Researcher: The target is steroid Delta-isomerase: MMKTAKPEAPEQLVQIQLEAYNHHDLELFLSVFSPYVMVYDHPCEPIMFGIDEMREHYTRLFEENPNIHAELIQRISMGPYVIDHERITGRNEGVLELIAIYEVRDRLIQQVWYVHLS

The starting minibinder is: SLERLRRRFRRFFRRRARFLESSGIEDRIRRRLIRFFRFLAKFLEDGDDIEEFIAFFRRKIPPIEPYLRYRGVSSSLVREIISAFRALIE

Modeller: The structures and binding effects are all computed, not measured, and may be mistaken.

Researcher: If p.Arg32Lys and p.Tyr67Phe go into the binder, is the complex more or less stable?

Modeller: Far more stable, by prediction, so this becomes the running best. Like arginine, Lys32 in helix 2 forms a salt bridge with target Glu45 and a hydrogen bond to target Pro46's backbone, but its packing shifts from Glu45 to target Pro46 and Phe49. In helix 3, Phe67 still rests against target Glu45 and Pro46 but leaves Cys44. Binder Lys60 gains a hydrogen bond to target Tyr36's backbone. Neither mutation can be credited alone.

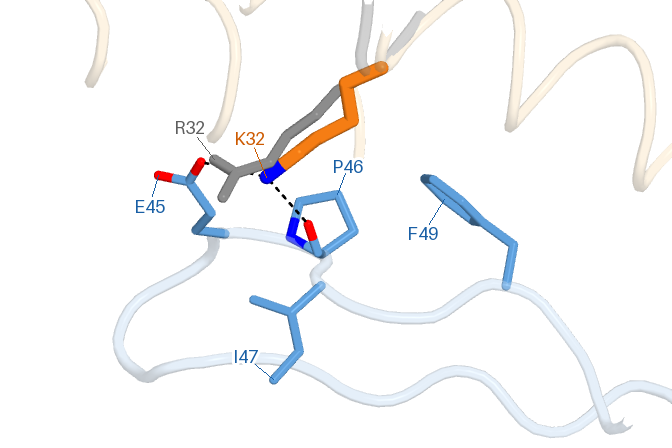
p.Arg32Lys, with the old side chain gray, the new one orange, and target Glu45, Pro46, Ile47 and Phe49 blue. Throughout, dashed lines are the polar contacts of just the one model drawn; the text goes by what most predictions agree on, which may be fewer bonds.

Researcher: Would p.Phe36Trp, p.Pro63Leu and p.Pro66Val count as affinity-maturing?

Modeller: No, they erode predicted affinity. Trp36 reaches beyond target Phe49 to Met38 and Pro46, Leu63 only grazes target Tyr40 where proline packed, and Val66 stays on target Cys44. Binder Lys60 loses target Tyr36 and Met38, perhaps displaced by the bulkier ring.

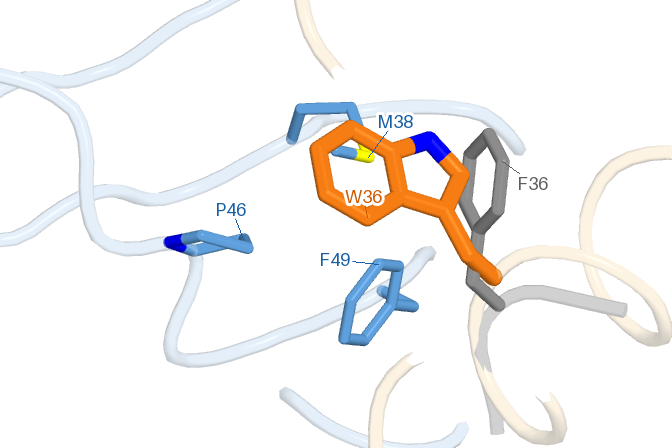
p.Phe36Trp beside target Met38, Pro46 and Phe49.

Researcher: Should p.Phe36Leu with p.Tyr70Val be avoided?

Modeller: Yes, predicted binding drops. Leu36 keeps touching target Phe49, but Val70 in helix 3 gives up tyrosine's packing against target Pro43 and Cys44, probably because it is too short. Binder Lys60 also loses its hydrogen bond.

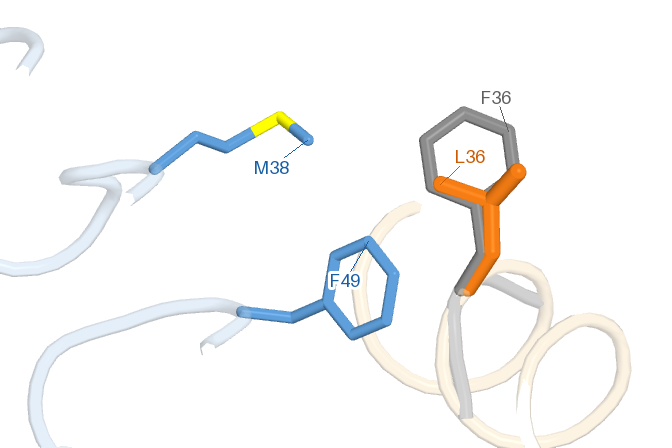
p.Phe36Leu beside target Met38 and Phe49.

Researcher: Would a variant with p.Ile50Val, p.Arg59Glu and p.Pro66Asp outcompete the running best?

Modeller: Yes, it is predicted to, and it becomes the running best. All three sit in helix 3. Arg59 made no lasting contact, whereas Glu59 pairs with target Arg105, so complementary charge is a plausible contributor. Asp66 keeps proline's contact with target Cys44, position 50 stays off the interface, and binder Lys42 gains a salt bridge to target Asp52, though binder Lys60's hydrogen bond goes.

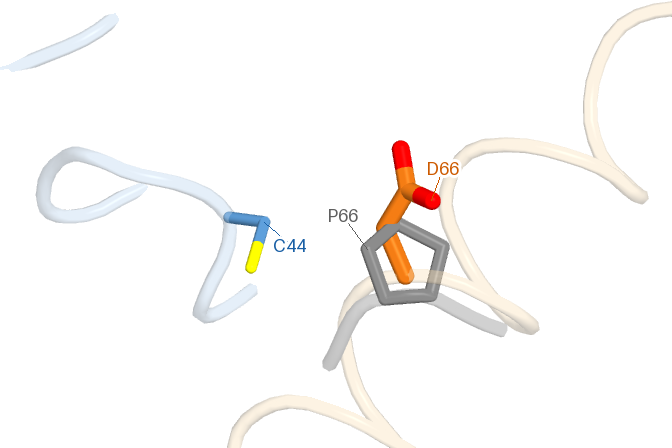
p.Pro66Asp beside target Cys44.

Researcher: With p.Phe36Val, p.Phe56His and p.Tyr70Trp, is the complex more or less stable?

Modeller: Much less stable, as modelled. Val36 retains target Phe49, His56 retains target Tyr36, and Trp70 adds target Glu45 to tyrosine's contacts. Binder Lys32, however, stops packing against target Pro46 and Phe49. Trading two phenylalanines for smaller or more polar residues may weaken the hydrophobic face.

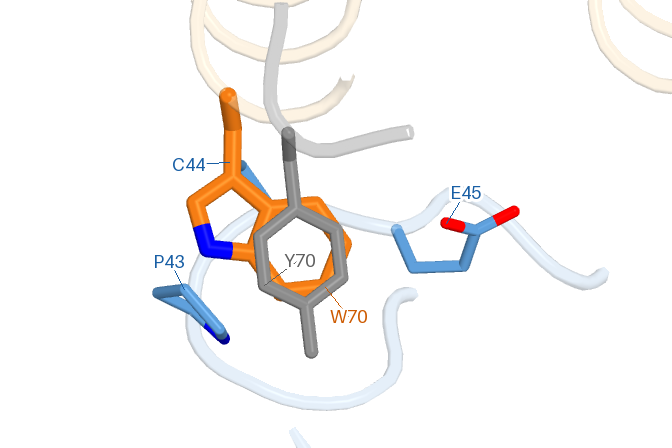
p.Tyr70Trp beside target Pro43, Cys44 and Glu45.

Researcher: Do p.Lys32Trp, p.Arg38Lys and p.Phe43Ile mature affinity?

Modeller: No, computed affinity falls sharply. Trp32 preserves lysine's hydrogen bond and packing but has no charge to pair with target Glu45, a likely cost. Ile43 still meets target Tyr36, now without an aromatic ring, and position 38 has no stable contact either way.

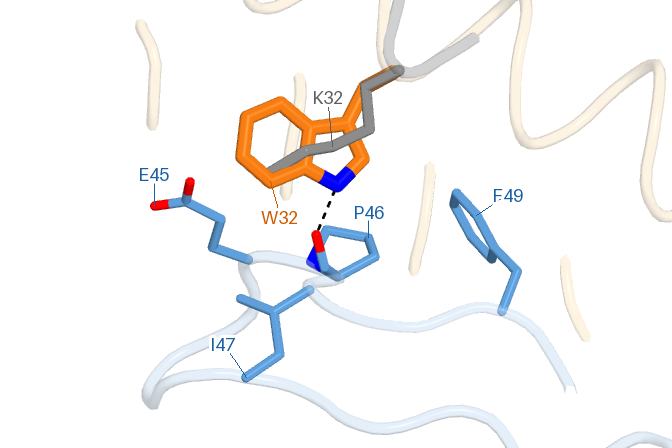
p.Lys32Trp beside target Glu45, Pro46, Ile47 and Phe49.

Researcher: Should I avoid combining p.Lys32Phe, p.Phe67Tyr and p.Tyr70Ile?

Modeller: Yes, binding is expected to drop steeply. Phe32 keeps the packing but loses both the salt bridge to target Glu45 and the hydrogen bond to target Pro46, suggesting that nonpolar contact is insufficient here. Tyr67 matches phenylalanine's contacts, while Ile70 holds target Cys44 but loses Pro43.

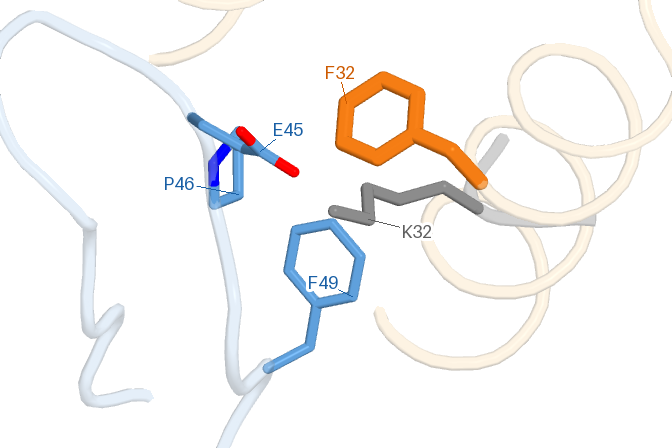
p.Lys32Phe beside target Glu45, Pro46 and Phe49.

Researcher: Would p.Phe39Pro with p.Arg71Ser beat the running best for the target?

Modeller: No, it is predicted to lose heavily. Binder Phe39 spans target Tyr36, Met38, Phe49 and Gly50. Proline misses Gly50 and, lacking a backbone amide hydrogen, probably distorts helix 2. Ser71 forfeits the salt bridge to target Glu45, and binder Lys42 loses its bridge to target Asp52.

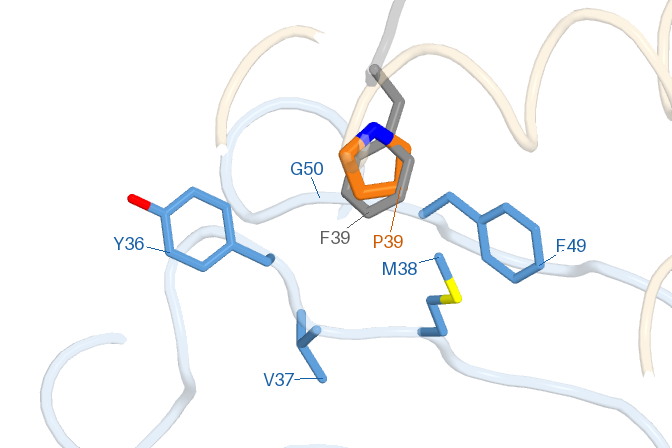
p.Phe39Pro beside target Tyr36, Met38, Phe49 and Gly50.

Researcher: Do p.Lys32Arg and p.Phe43Asn make the complex more or less stable?

Modeller: Less stable, in the prediction. Arg32 reproduces lysine's contacts and Asn43 still touches target Tyr36, so the contacts don't explain it. A small polar amide may suit that ring less well than phenylalanine does.

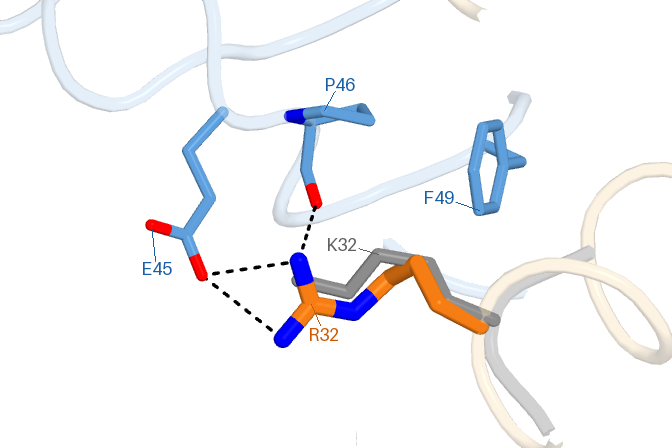
p.Lys32Arg beside target Glu45, Pro46 and Phe49.

Researcher: Is p.Phe36His with p.Tyr70Leu an affinity-maturing change?

Modeller: No, it greatly erodes modelled affinity. His36 touches target Pro46 as well as Phe49, and Leu70 keeps target Pro43 and Cys44. Yet binder Lys32 comes off target Phe49, and binder Lys60 off target Met38. Histidine may be too polar for this patch.

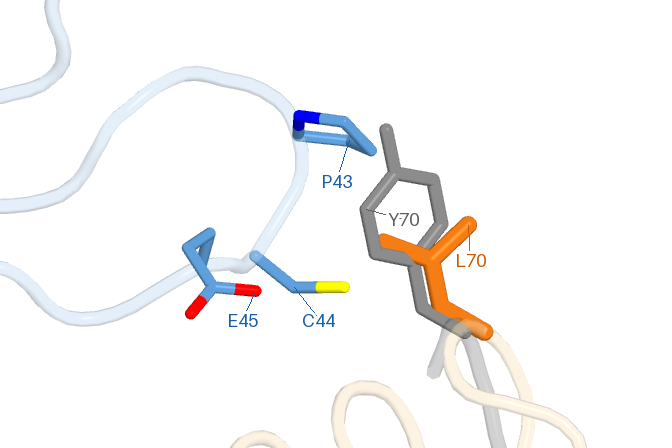
p.Tyr70Leu beside target Pro43, Cys44 and Glu45.

Researcher: Should p.Ser23Ala and p.Pro63Ala be avoided?

Modeller: Not necessarily; the pair is predicted to be neutral, and the running best stays. Position 23 in helix 1 remains off the interface, and Ala63 lies against target Tyr40 as proline does, so a methyl group seems sufficient.

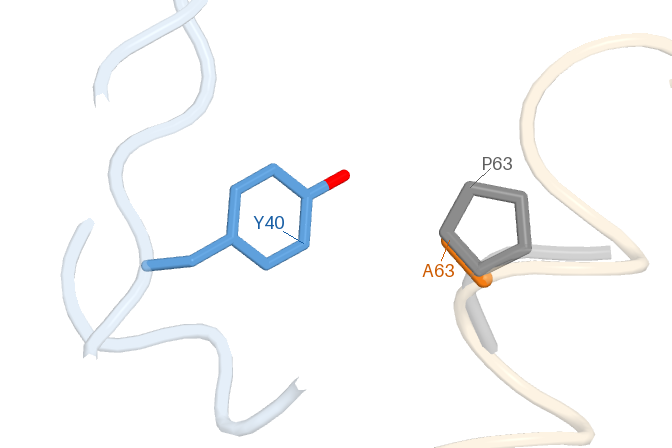
p.Pro63Ala beside target Tyr40.

Researcher: Would p.Lys32Arg, p.Phe39Leu and p.Phe43Ile together outcompete the running best?

Modeller: No, they are expected to lose. Arg32 keeps its polar bonds but packs against target Glu45 instead of Pro46. Leu39 misses target Gly50, Ile43 stays on target Tyr36, and binder Pro63 leaves target Tyr40. Branched side chains may cover this surface less well than rings.

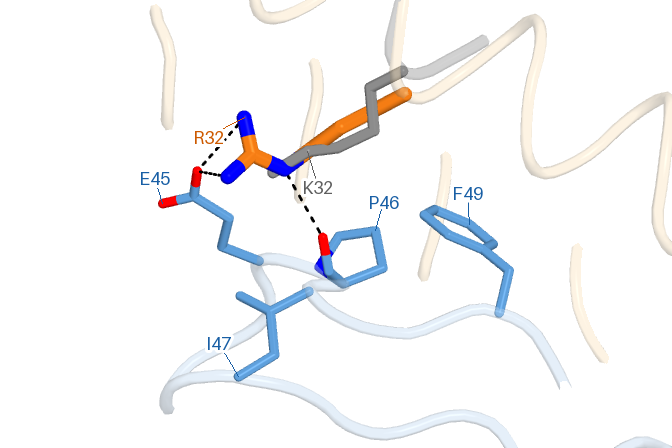
p.Lys32Arg beside target Glu45, Pro46, Ile47 and Phe49.

Researcher: If p.Phe43Trp and p.Arg71Lys go in, is the complex more or less stable?

Modeller: About equally stable, by prediction, so neither is kept. Both conserve the chemistry: Trp43 offers target Tyr36 a ring, and Lys71 offers target Glu45 a positive charge. Nearby packing reshuffles, with target Met38 meeting binder Phe56 instead of Phe39.

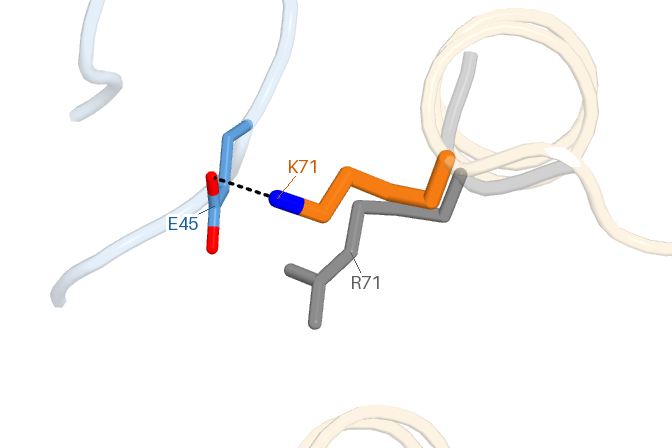
p.Arg71Lys beside target Glu45.

Researcher: Would p.Arg38Gln and p.Arg71Gln mature affinity?

Modeller: No, predicted affinity stays flat, and the running best stands. Position 38 still has no lasting partner. Gln71 only brushes target Glu45, but binder Arg28 picks up a salt bridge to it, possibly compensating for the lost one.

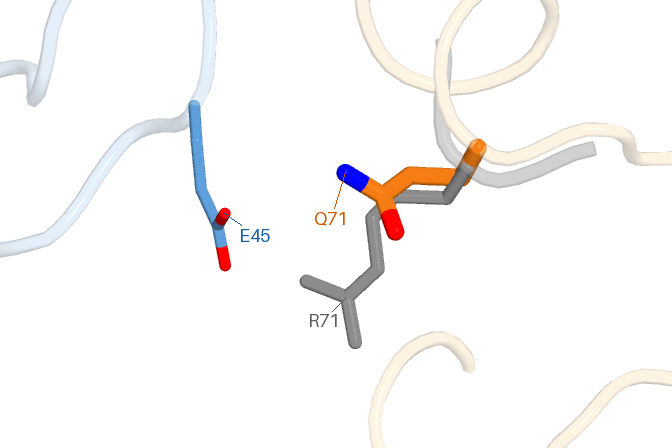
p.Arg71Gln beside target Glu45.

Researcher: Is the set p.Arg35His, p.Arg38Lys and p.Phe39Ala one to avoid?

Modeller: Yes, predicted binding drops severely. The binder cannot be placed reliably, so its new contacts are unknown. In the running best, Arg35 bonds to target Ile47's backbone, lies against target Phe49 and pairs with target Glu53. Histidine probably lacks the reach and charge for that, while alanine removes binder Phe39's broad ring.

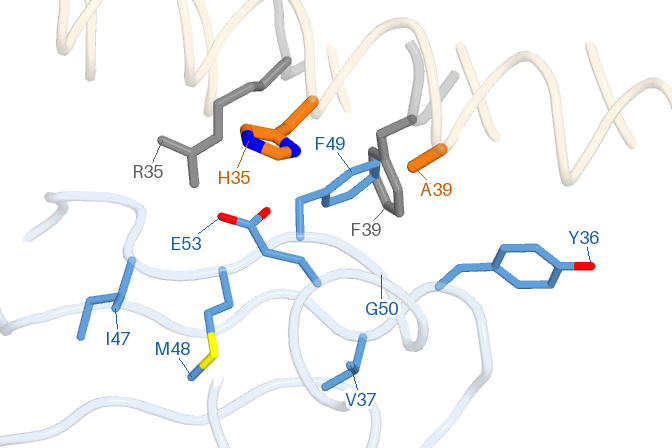
p.Arg35His and p.Phe39Ala with target Tyr36, Ile47, Phe49, Gly50 and Glu53.

Researcher: Would p.Arg30Phe with p.Phe39Pro outcompete the running best?

Modeller: No, it is predicted to fall far behind. Position 30 stays off the interface, and Pro39 again misses target Gly50. Binder Lys32 and Arg35 both lose target Phe49, consistent with proline disturbing helix 2.

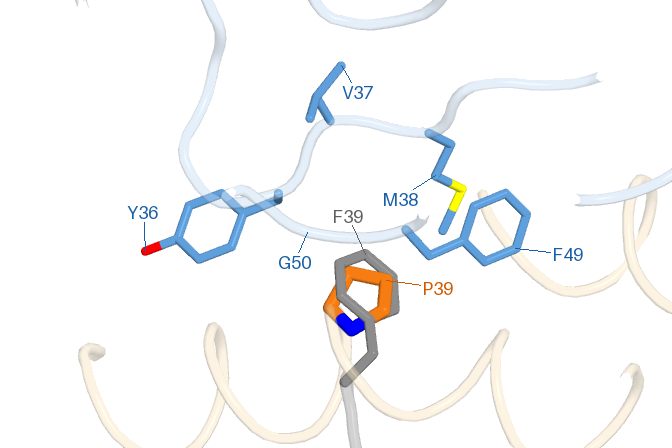
p.Phe39Pro beside target Tyr36, Met38, Phe49 and Gly50.

Researcher: With p.Arg15Asp, p.Ala41Gln and p.Pro63Ala, is the complex more or less stable?

Modeller: More stable, as computed, and this becomes the running best. Positions 15 and 41 have no lasting target contact before or after, and Ala63 only skims target Tyr40 where proline packed. The contacts don't explain the gain; effects within the binder are possible.

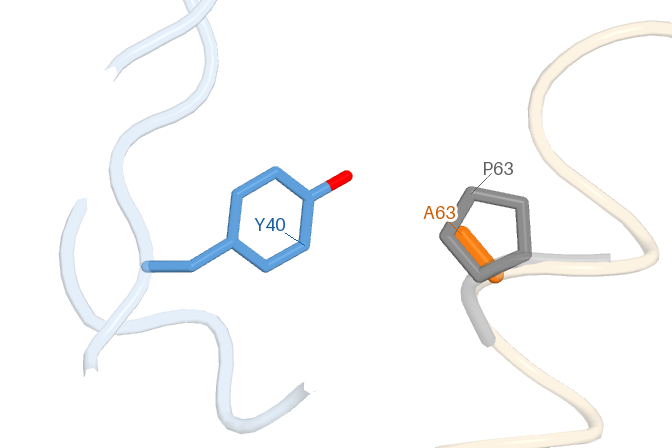
p.Pro63Ala beside target Tyr40.

Researcher: Which design is best overall?

Modeller: That one, predicted to bind far better than the start, with a confidently modelled interface. It carries p.Arg15Asp, p.Arg32Lys, p.Ala41Gln, p.Ile50Val, p.Arg59Glu, p.Pro63Ala, p.Pro66Asp and p.Tyr67Phe.

Its sequence is: SLERLRRRFRRFFRDRARFLESSGIEDRIRRKLIRFFRFLQKFLEDGDDVEEFIAFFREKIPAIEDFLRYRGVSSSLVREIISAFRALIE

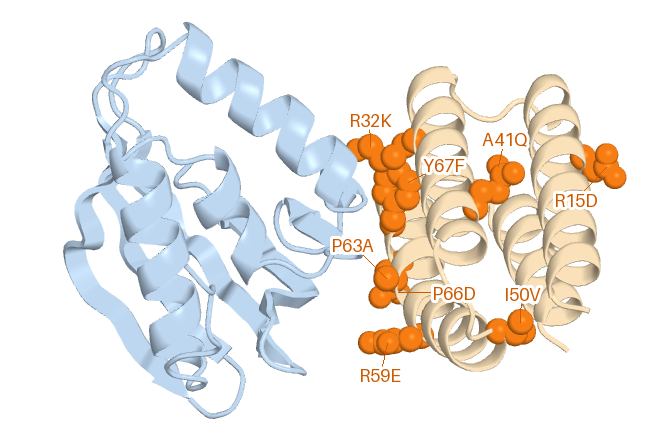
The final complex, with the target pale blue, the binder pale orange and the changed side chains as orange spheres.

Researcher: What does this target want from a binder?

Modeller: The predictions favor an aromatic face on helices 2 and 3, bordered by complementary charges. Binder Phe36, Phe39, Phe43 and Phe56 cover target Tyr36, Met38 and Phe49, while binder Phe67 and Tyr70 cover target Pro43 through Pro46. Binder Lys32 and Arg35 bond to the target's backbone and pair with its Glu45 and Glu53. Binder Lys42 and Glu59 complement target Asp52 and Arg105.

In the binder, tryptophan seems tolerated at 43, alanine at 63, and lysine or glutamine at 71. The predictions disfavor aromatics at 32, proline or smaller side chains at 39, losing the ring at 43, and the replacements tried for Arg35, Phe36, Phe56 and Tyr70. Every round combines mutations, so each single-position preference remains an inference.